# A minibinder at the strand edge of a KEOPS complex subunit

The target was a subunit of the KEOPS complex from Ignisphaera aggregans, possibly a single domain of it, and the binder was a 67-residue miniprotein.

Target sequence: MIVRITVQISMSSREICDSVLESLEPDNVEVPKGIIIEMSCHQSIFIVDVKSEDTSVLTARNTIDDVLVHANLALKTLSSIDMR

Starting design: QNVSSDVFKDAILKIEVKKDGKVRTYKIVSEGGEATFFAYENGKLIAEYTMNTKDAIKMALDFLEKQ

This is the structural model for those sequences.
Amino acid sequence: MIVRITVQISMSSREICDSVLESLEPDNVEVPKGIIIEMSCHQSIFIVDVKSEDTSVLTARNTIDDVLVHANLALKTLSSIDMR
Amino acid sequence: QNVSSDVFKDAILKIEVKKDGKVRTYKIVSEGGEATFFAYENGKLIAEYTMNTKDAIKMALDFLEKQ
């Protein structure tokens, strides 16, 4: 069983996207064996791609959940300091 | 519970599962906190729902649990 999950989130700016991406560097997100995860910014769009070939559907789901939780936390943190 | 309120205002989520010669695709297109959920089997649209973004994501993730 092959599972692929792709998420694209429009952000307010490329600067915010880069900040979120930096907070989610591979060292900050646990990547289980059998999972391939890629994250990037295309302009202001945050992109995550998760692939699993070893039928670990629950692992792939938990991986994307973890990424989304951390992305949301990073966005909330950035919003709280956006005072100009 | 509050994990995705701002992250999913304007988002696209796509899940593709290949199992037993079948390809199932679940797509969520979210805009402003309202989402359209699409389900495809072997490239053919089999379901389309409008719901809030949180419910659409939960539905897609629950389908992953079922295999």

All structures and binding effects described here were inferred by computation, not observed in experiments.

The binder's first strand lay alongside a strand of the target. Binder D10, I12, K14, E16 and K18 formed backbone hydrogen bonds with target S10, Q8, T6, R4 and I2, respectively. The alternating binder residues, A11, L13, I15, V17 and K19, rested against a hydrophobic row made of target I9, V7, I5, V3 and M1.

Two other segments met the target's helices. The binder's N-terminal loop covered target L68, V69, N72 and L75. From the binder's helix, L61, L64 and E65 reached the patch of target V57, L58 and R61, with a salt bridge between the glutamate and the arginine.

## Step 1: K18E

Once K18E was in the sequence, predicted affinity was essentially unchanged. Like lysine, glutamate at this strand position hydrogen-bonded to target I2 through the backbone and leaned against it. Neither contact needs a particular charge, which may explain the tolerance. The starting sequence remained the working design.

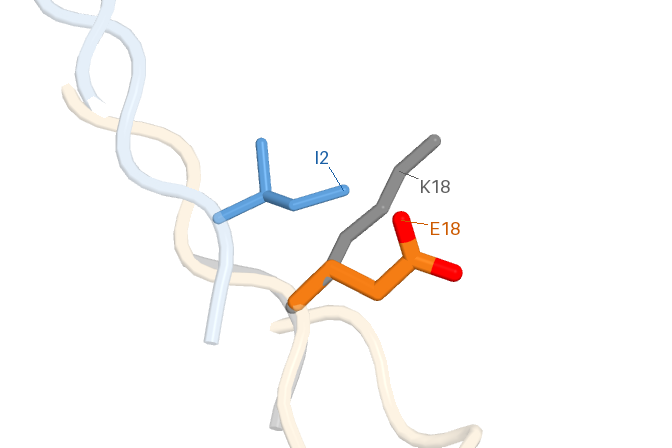
K18E beside target I2, with the old side chain in gray, the new one in orange and the target in blue. Only one of the repeated predictions is pictured each time, with dashes for its possible hydrogen bonds; the text goes by what most predictions agree on, which may be fewer bonds.

## Step 2: L13F

With L13F in place, the target was predicted to be engaged about as well as before. The larger ring kept this strand position's contact with target V7 and also reached target L68. Binder F8 picked up target I9, and binder L64 picked up target V3. The extra hydrophobic contact brought no evident benefit, and the mutation was dropped.

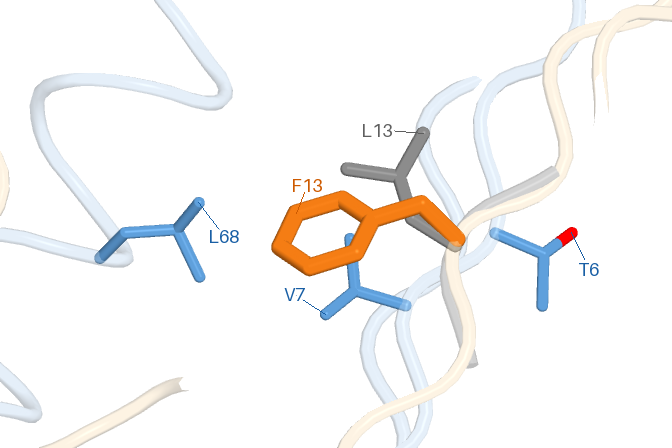
L13F with target T6, V7 and L68.

## Step 3: S5W

In the event of S5W, affinity was expected to stay put. The serine, in the N-terminal loop, had only grazed target K76, whereas tryptophan settled against target L68. The cost of ordering a flexible loop may have offset the new contact. Serine was retained.

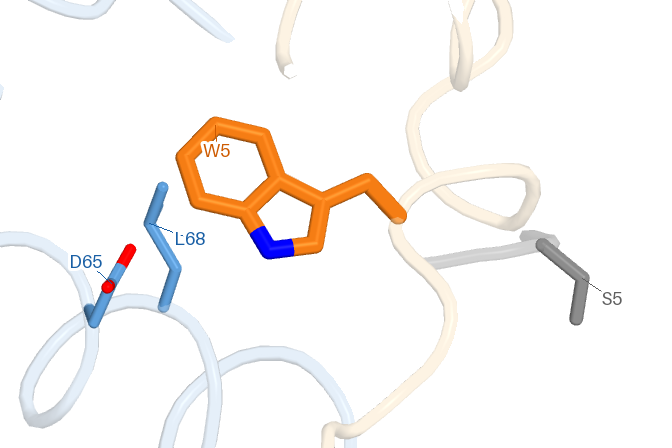
S5W near target D65 and L68, with the old binder superimposed on the new pose.

## Step 4: L61F

For L61F, the computed direction of binding was upward. Leucine in the binder's helix had rested on target R61, and phenylalanine kept that contact while extending to target I64. An aromatic ring can lie along an arginine and cover an adjacent aliphatic side chain, a plausible source of the gain. Binder L64 also met target V3, but it had done so without benefit in steps 1 and 2. L61F entered the working design.

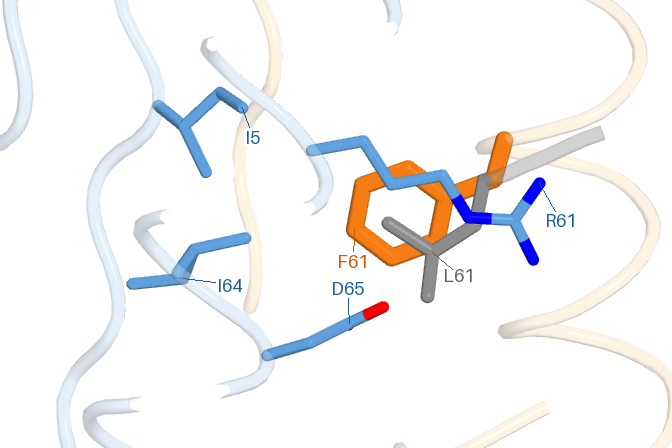
L61F among target I5, R61, I64 and D65.

## Step 5: Q1E and E16L

Once Q1E and E16L were introduced, predicted affinity was lower. The binder's first residue went from brushing target R61 to forming a backbone hydrogen bond with it, and binder L16 preserved the strand pairing with target R4. These contacts did not explain the decline. Removing a negative charge near that arginine may have mattered, but neither mutation was tested alone, and both were discarded.

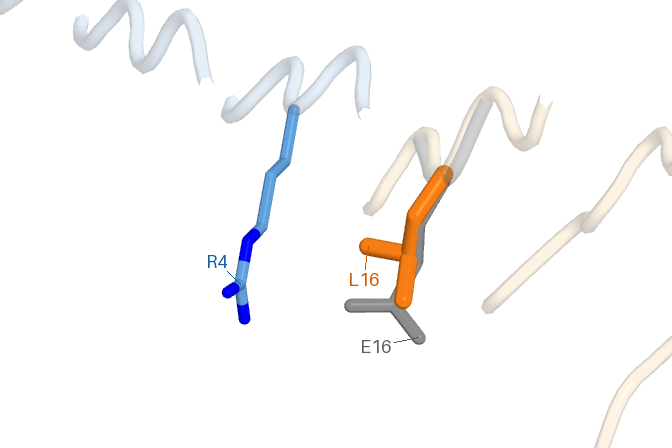
E16L opposite target R4.

## Step 6: K14T

With K14T in place, the modelled binder engaged the target about as well as the working design did. Threonine, which suits β-strands, maintained the backbone pairing with target T6, suggesting that the lysine side chain contributed little. Binder V3 gained a contact with target L68. The mutation was not kept.

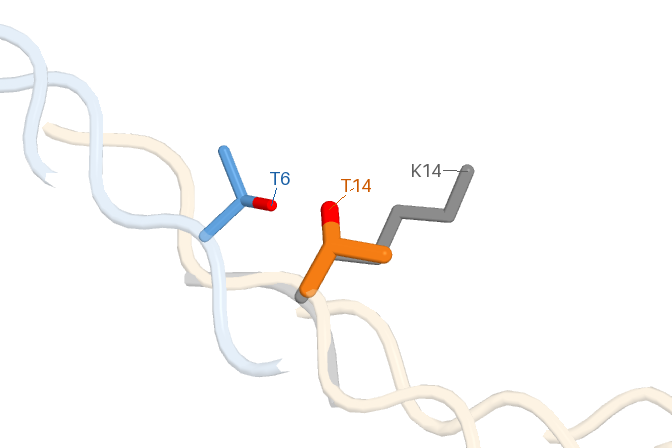
K14T opposite target T6.

## Step 7: V3E and L64W

Given V3E and L64W together, affinity was expected to fall steeply. In the binder's loop, V3 had lain against target D65, while glutamate found no lasting partner. In the binder's helix, W64 retained leucine's contacts with target V3 and V57 and added target I5. Repulsion between the two acids, crowding by the bulky indole, or both could have been responsible. The pair was rejected.

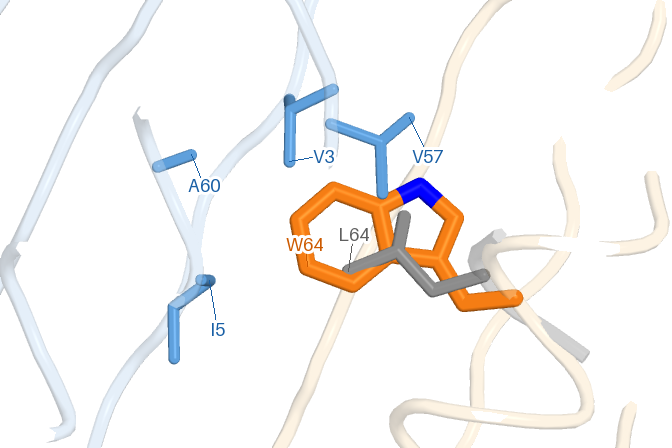
L64W with target V3, I5, V57 and A60.

## Step 8: V7L and D10N

For V7L with D10N, predicted binding moved upward. Binder V7 had touched target I9 and N72, and the longer leucine reached target L68 as well. Binder V3 also met that leucine. At the start of the binder's strand, N10 kept aspartate's backbone pairing with target S10.

Better filling of the space between the target's strand and helix is one reasonable reading. However, new contacts with target L68 had not sufficed in steps 2, 3 or 6, and removing the aspartate's charge could also have helped. Both mutations joined L61F in the working design.

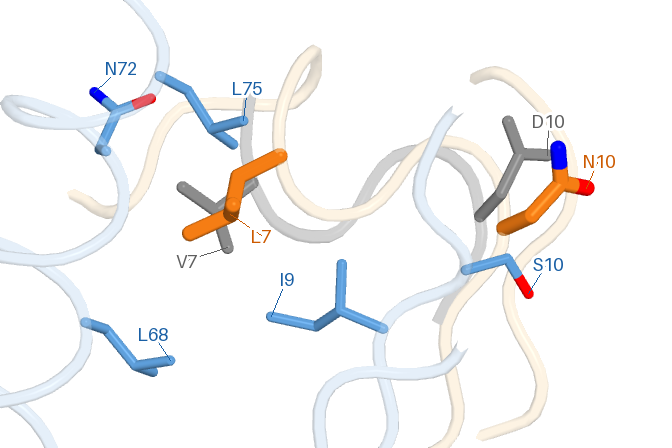
V7L and D10N with target I9, S10, L68, N72 and L75.

## Step 9: V17N and K19Y

Once V17N and K19Y were in the sequence, computed affinity was far lower. Both strand positions still touched target M1, but binder L64 lost target V3. Asparagine is polar and a poorer strand former than valine, so it may have unsettled this hydrophobic corner, although the tyrosine's share could not be separated. Neither mutation was carried forward.

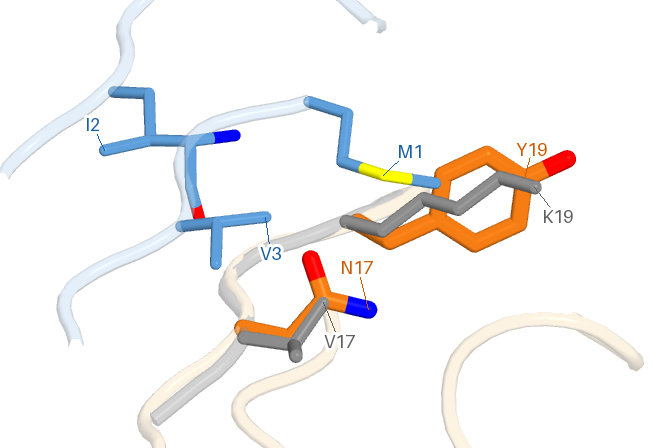
V17N and K19Y beside target M1, I2 and V3.

## Step 10: I15M and E65A

With I15M and E65A in place, the target was predicted to be engaged less well. Methionine kept the strand's contact with target I5, whereas alanine gave up the helix's salt bridge to target R61 and merely skimmed target V57. Binder L13 gained target V7, and binder L64 lost target V3. The missing charge pair offered a likely explanation, though the more flexible methionine may have contributed. The working design stood.

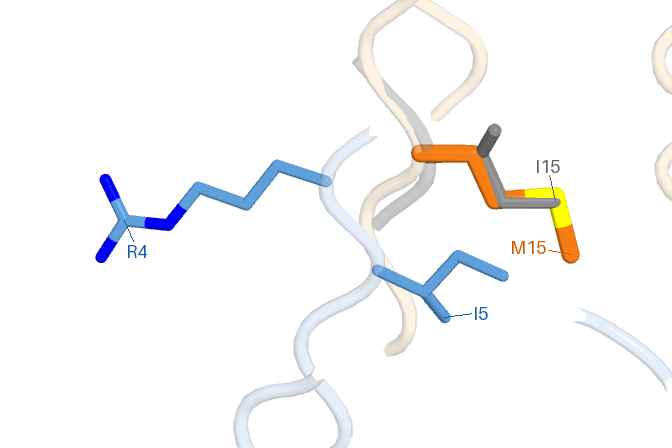
I15M with target R4 and I5.

## Step 11: N42D

In the event of N42D, affinity was expected to hold roughly level. Neither residue at this binder loop position made sustained contact with the target, consistent with the lack of effect. Asparagine stayed.

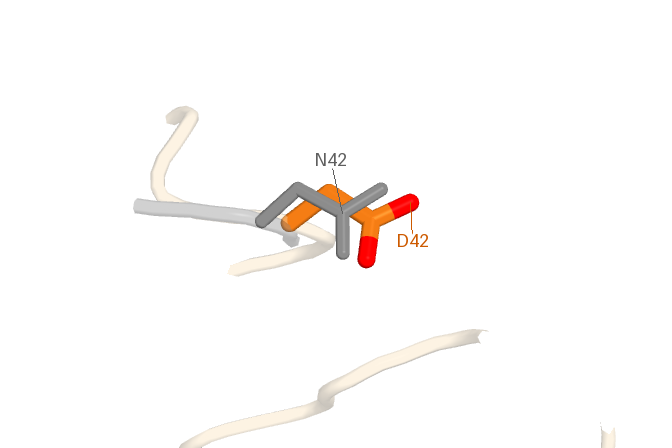
N42D, with no target residue near enough to be drawn.

## Step 12: L13M

For L13M, computed binding showed no clear movement. In the working design, binder L13 only brushed target I5, T6 and V7, and methionine sat more firmly on that valine. As with phenylalanine earlier, added contact here gave no apparent advantage, and leucine was retained.

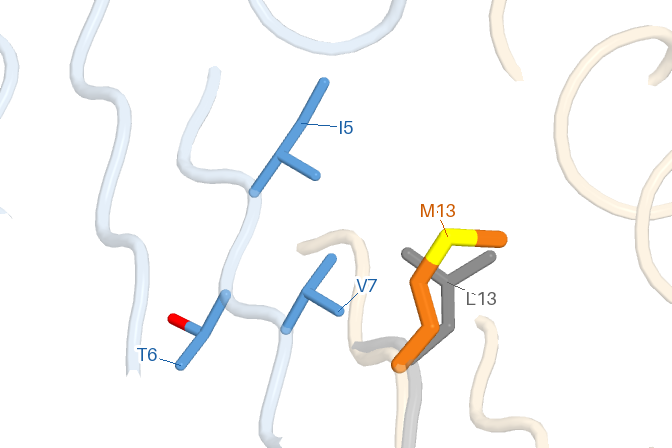
L13M facing target I5, T6 and V7.

## Step 13: K58D

Once K58D was introduced, predicted affinity was lower. Neither residue steadily touched the target, so direct contacts offered no explanation. Aspartate is generally unfavorable within helices and may have weakened the one carrying binder F61, L64 and E65. The mutation was discarded.

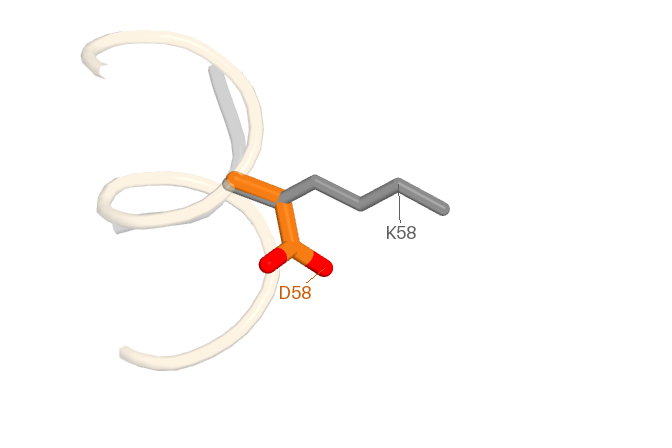
K58D, with no target residue close enough to appear.

## Step 14: K18E

With K18E placed in the updated working design, modelled engagement of the target was about the same. The backbone bond and packing with target I2 again survived the charge reversal, as in step 1. Lysine was kept.

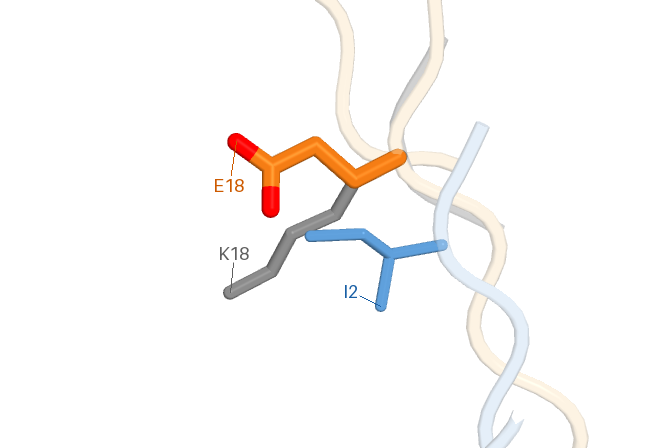
K18E next to target I2.

## Step 15: V17L

Given V17L, affinity was expected to decrease. Leucine touched target M1 just as valine had, leaving the loss unexplained by contacts. Like asparagine in step 9, leucine lacks valine's β-branch, so this strand position may depend on shape as well as hydrophobicity. Valine remained.

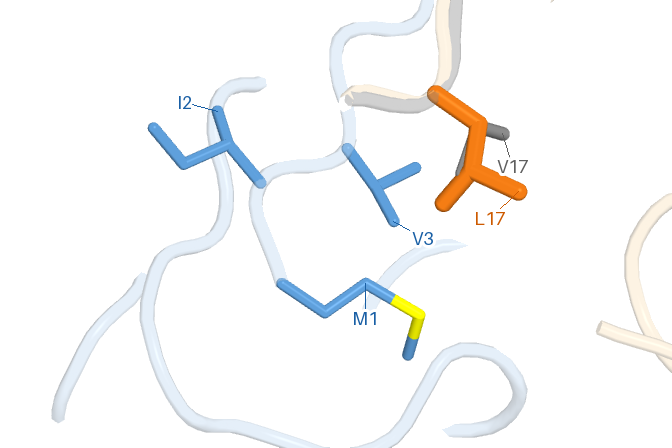
V17L with target M1, I2 and V3.

## Step 16: I12V and K18I

For I12V with K18I, predicted binding shifted in neither direction. Both strand positions kept their backbone bonds, to target Q8 and I2 respectively, although binder I18 no longer packed against its partner. The main chain seemed to matter more than the side chains here, and the pair was not adopted.

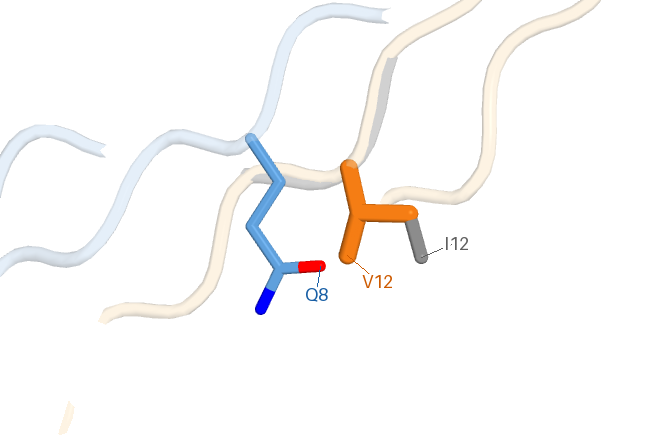
I12V opposite target Q8.

## The resulting design

The best design came from step 8 and carried V7L, D10N and L61F. It was predicted to bind far better than the starting design, and its interface was modelled with confidence.

Final sequence: QNVSSDLFKNAILKIEVKKDGKVRTYKIVSEGGEATFFAYENGKLIAEYTMNTKDAIKMAFDFLEKQ

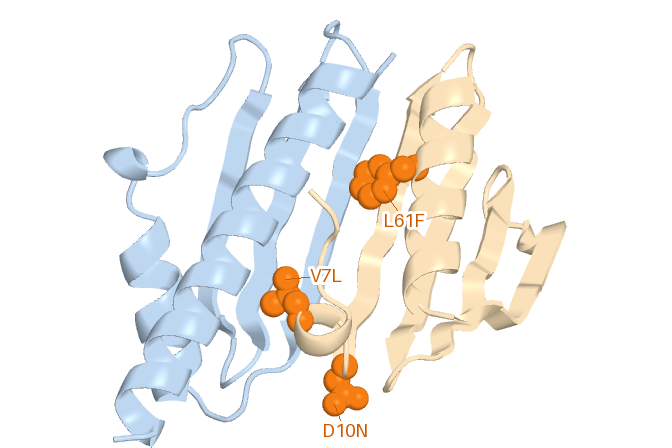
The final complex, with the target in pale blue, the binder in pale orange and the side chains changed by V7L, D10N and L61F as orange spheres.

## What this target wants from a binder

The predictions favored a strand paired with target residues 2 to 10 through binder positions 10, 12, 14, 16 and 18. Side chains at 12, 14 and 18 tolerated the replacements tried. On the strand's other face, the best design kept β-branched I15 and V17 against target I5 and M1, while enlarging binder L13 added nothing.

The predicted gains involved the target's helices. They favored an aromatic ring at binder position 61 against target R61 and I64, and leucine at binder position 7 among target I9, L68 and N72, the latter tested only together with binder N10. Binder V3 and F8 covered target L68, binder L64 met target V3 and V57, and binder E65 paired with target R61.

The predictions disfavored V17L and K58D individually. They also disfavored Q1E with E16L, I15M with E65A and, most strongly, V3E with L64W and V17N with K19Y, without isolating a cause within any pair. Overall, they favored preserving the strand's compact hydrophobic residues and the helix's salt bridge, and adding bulk only selectively.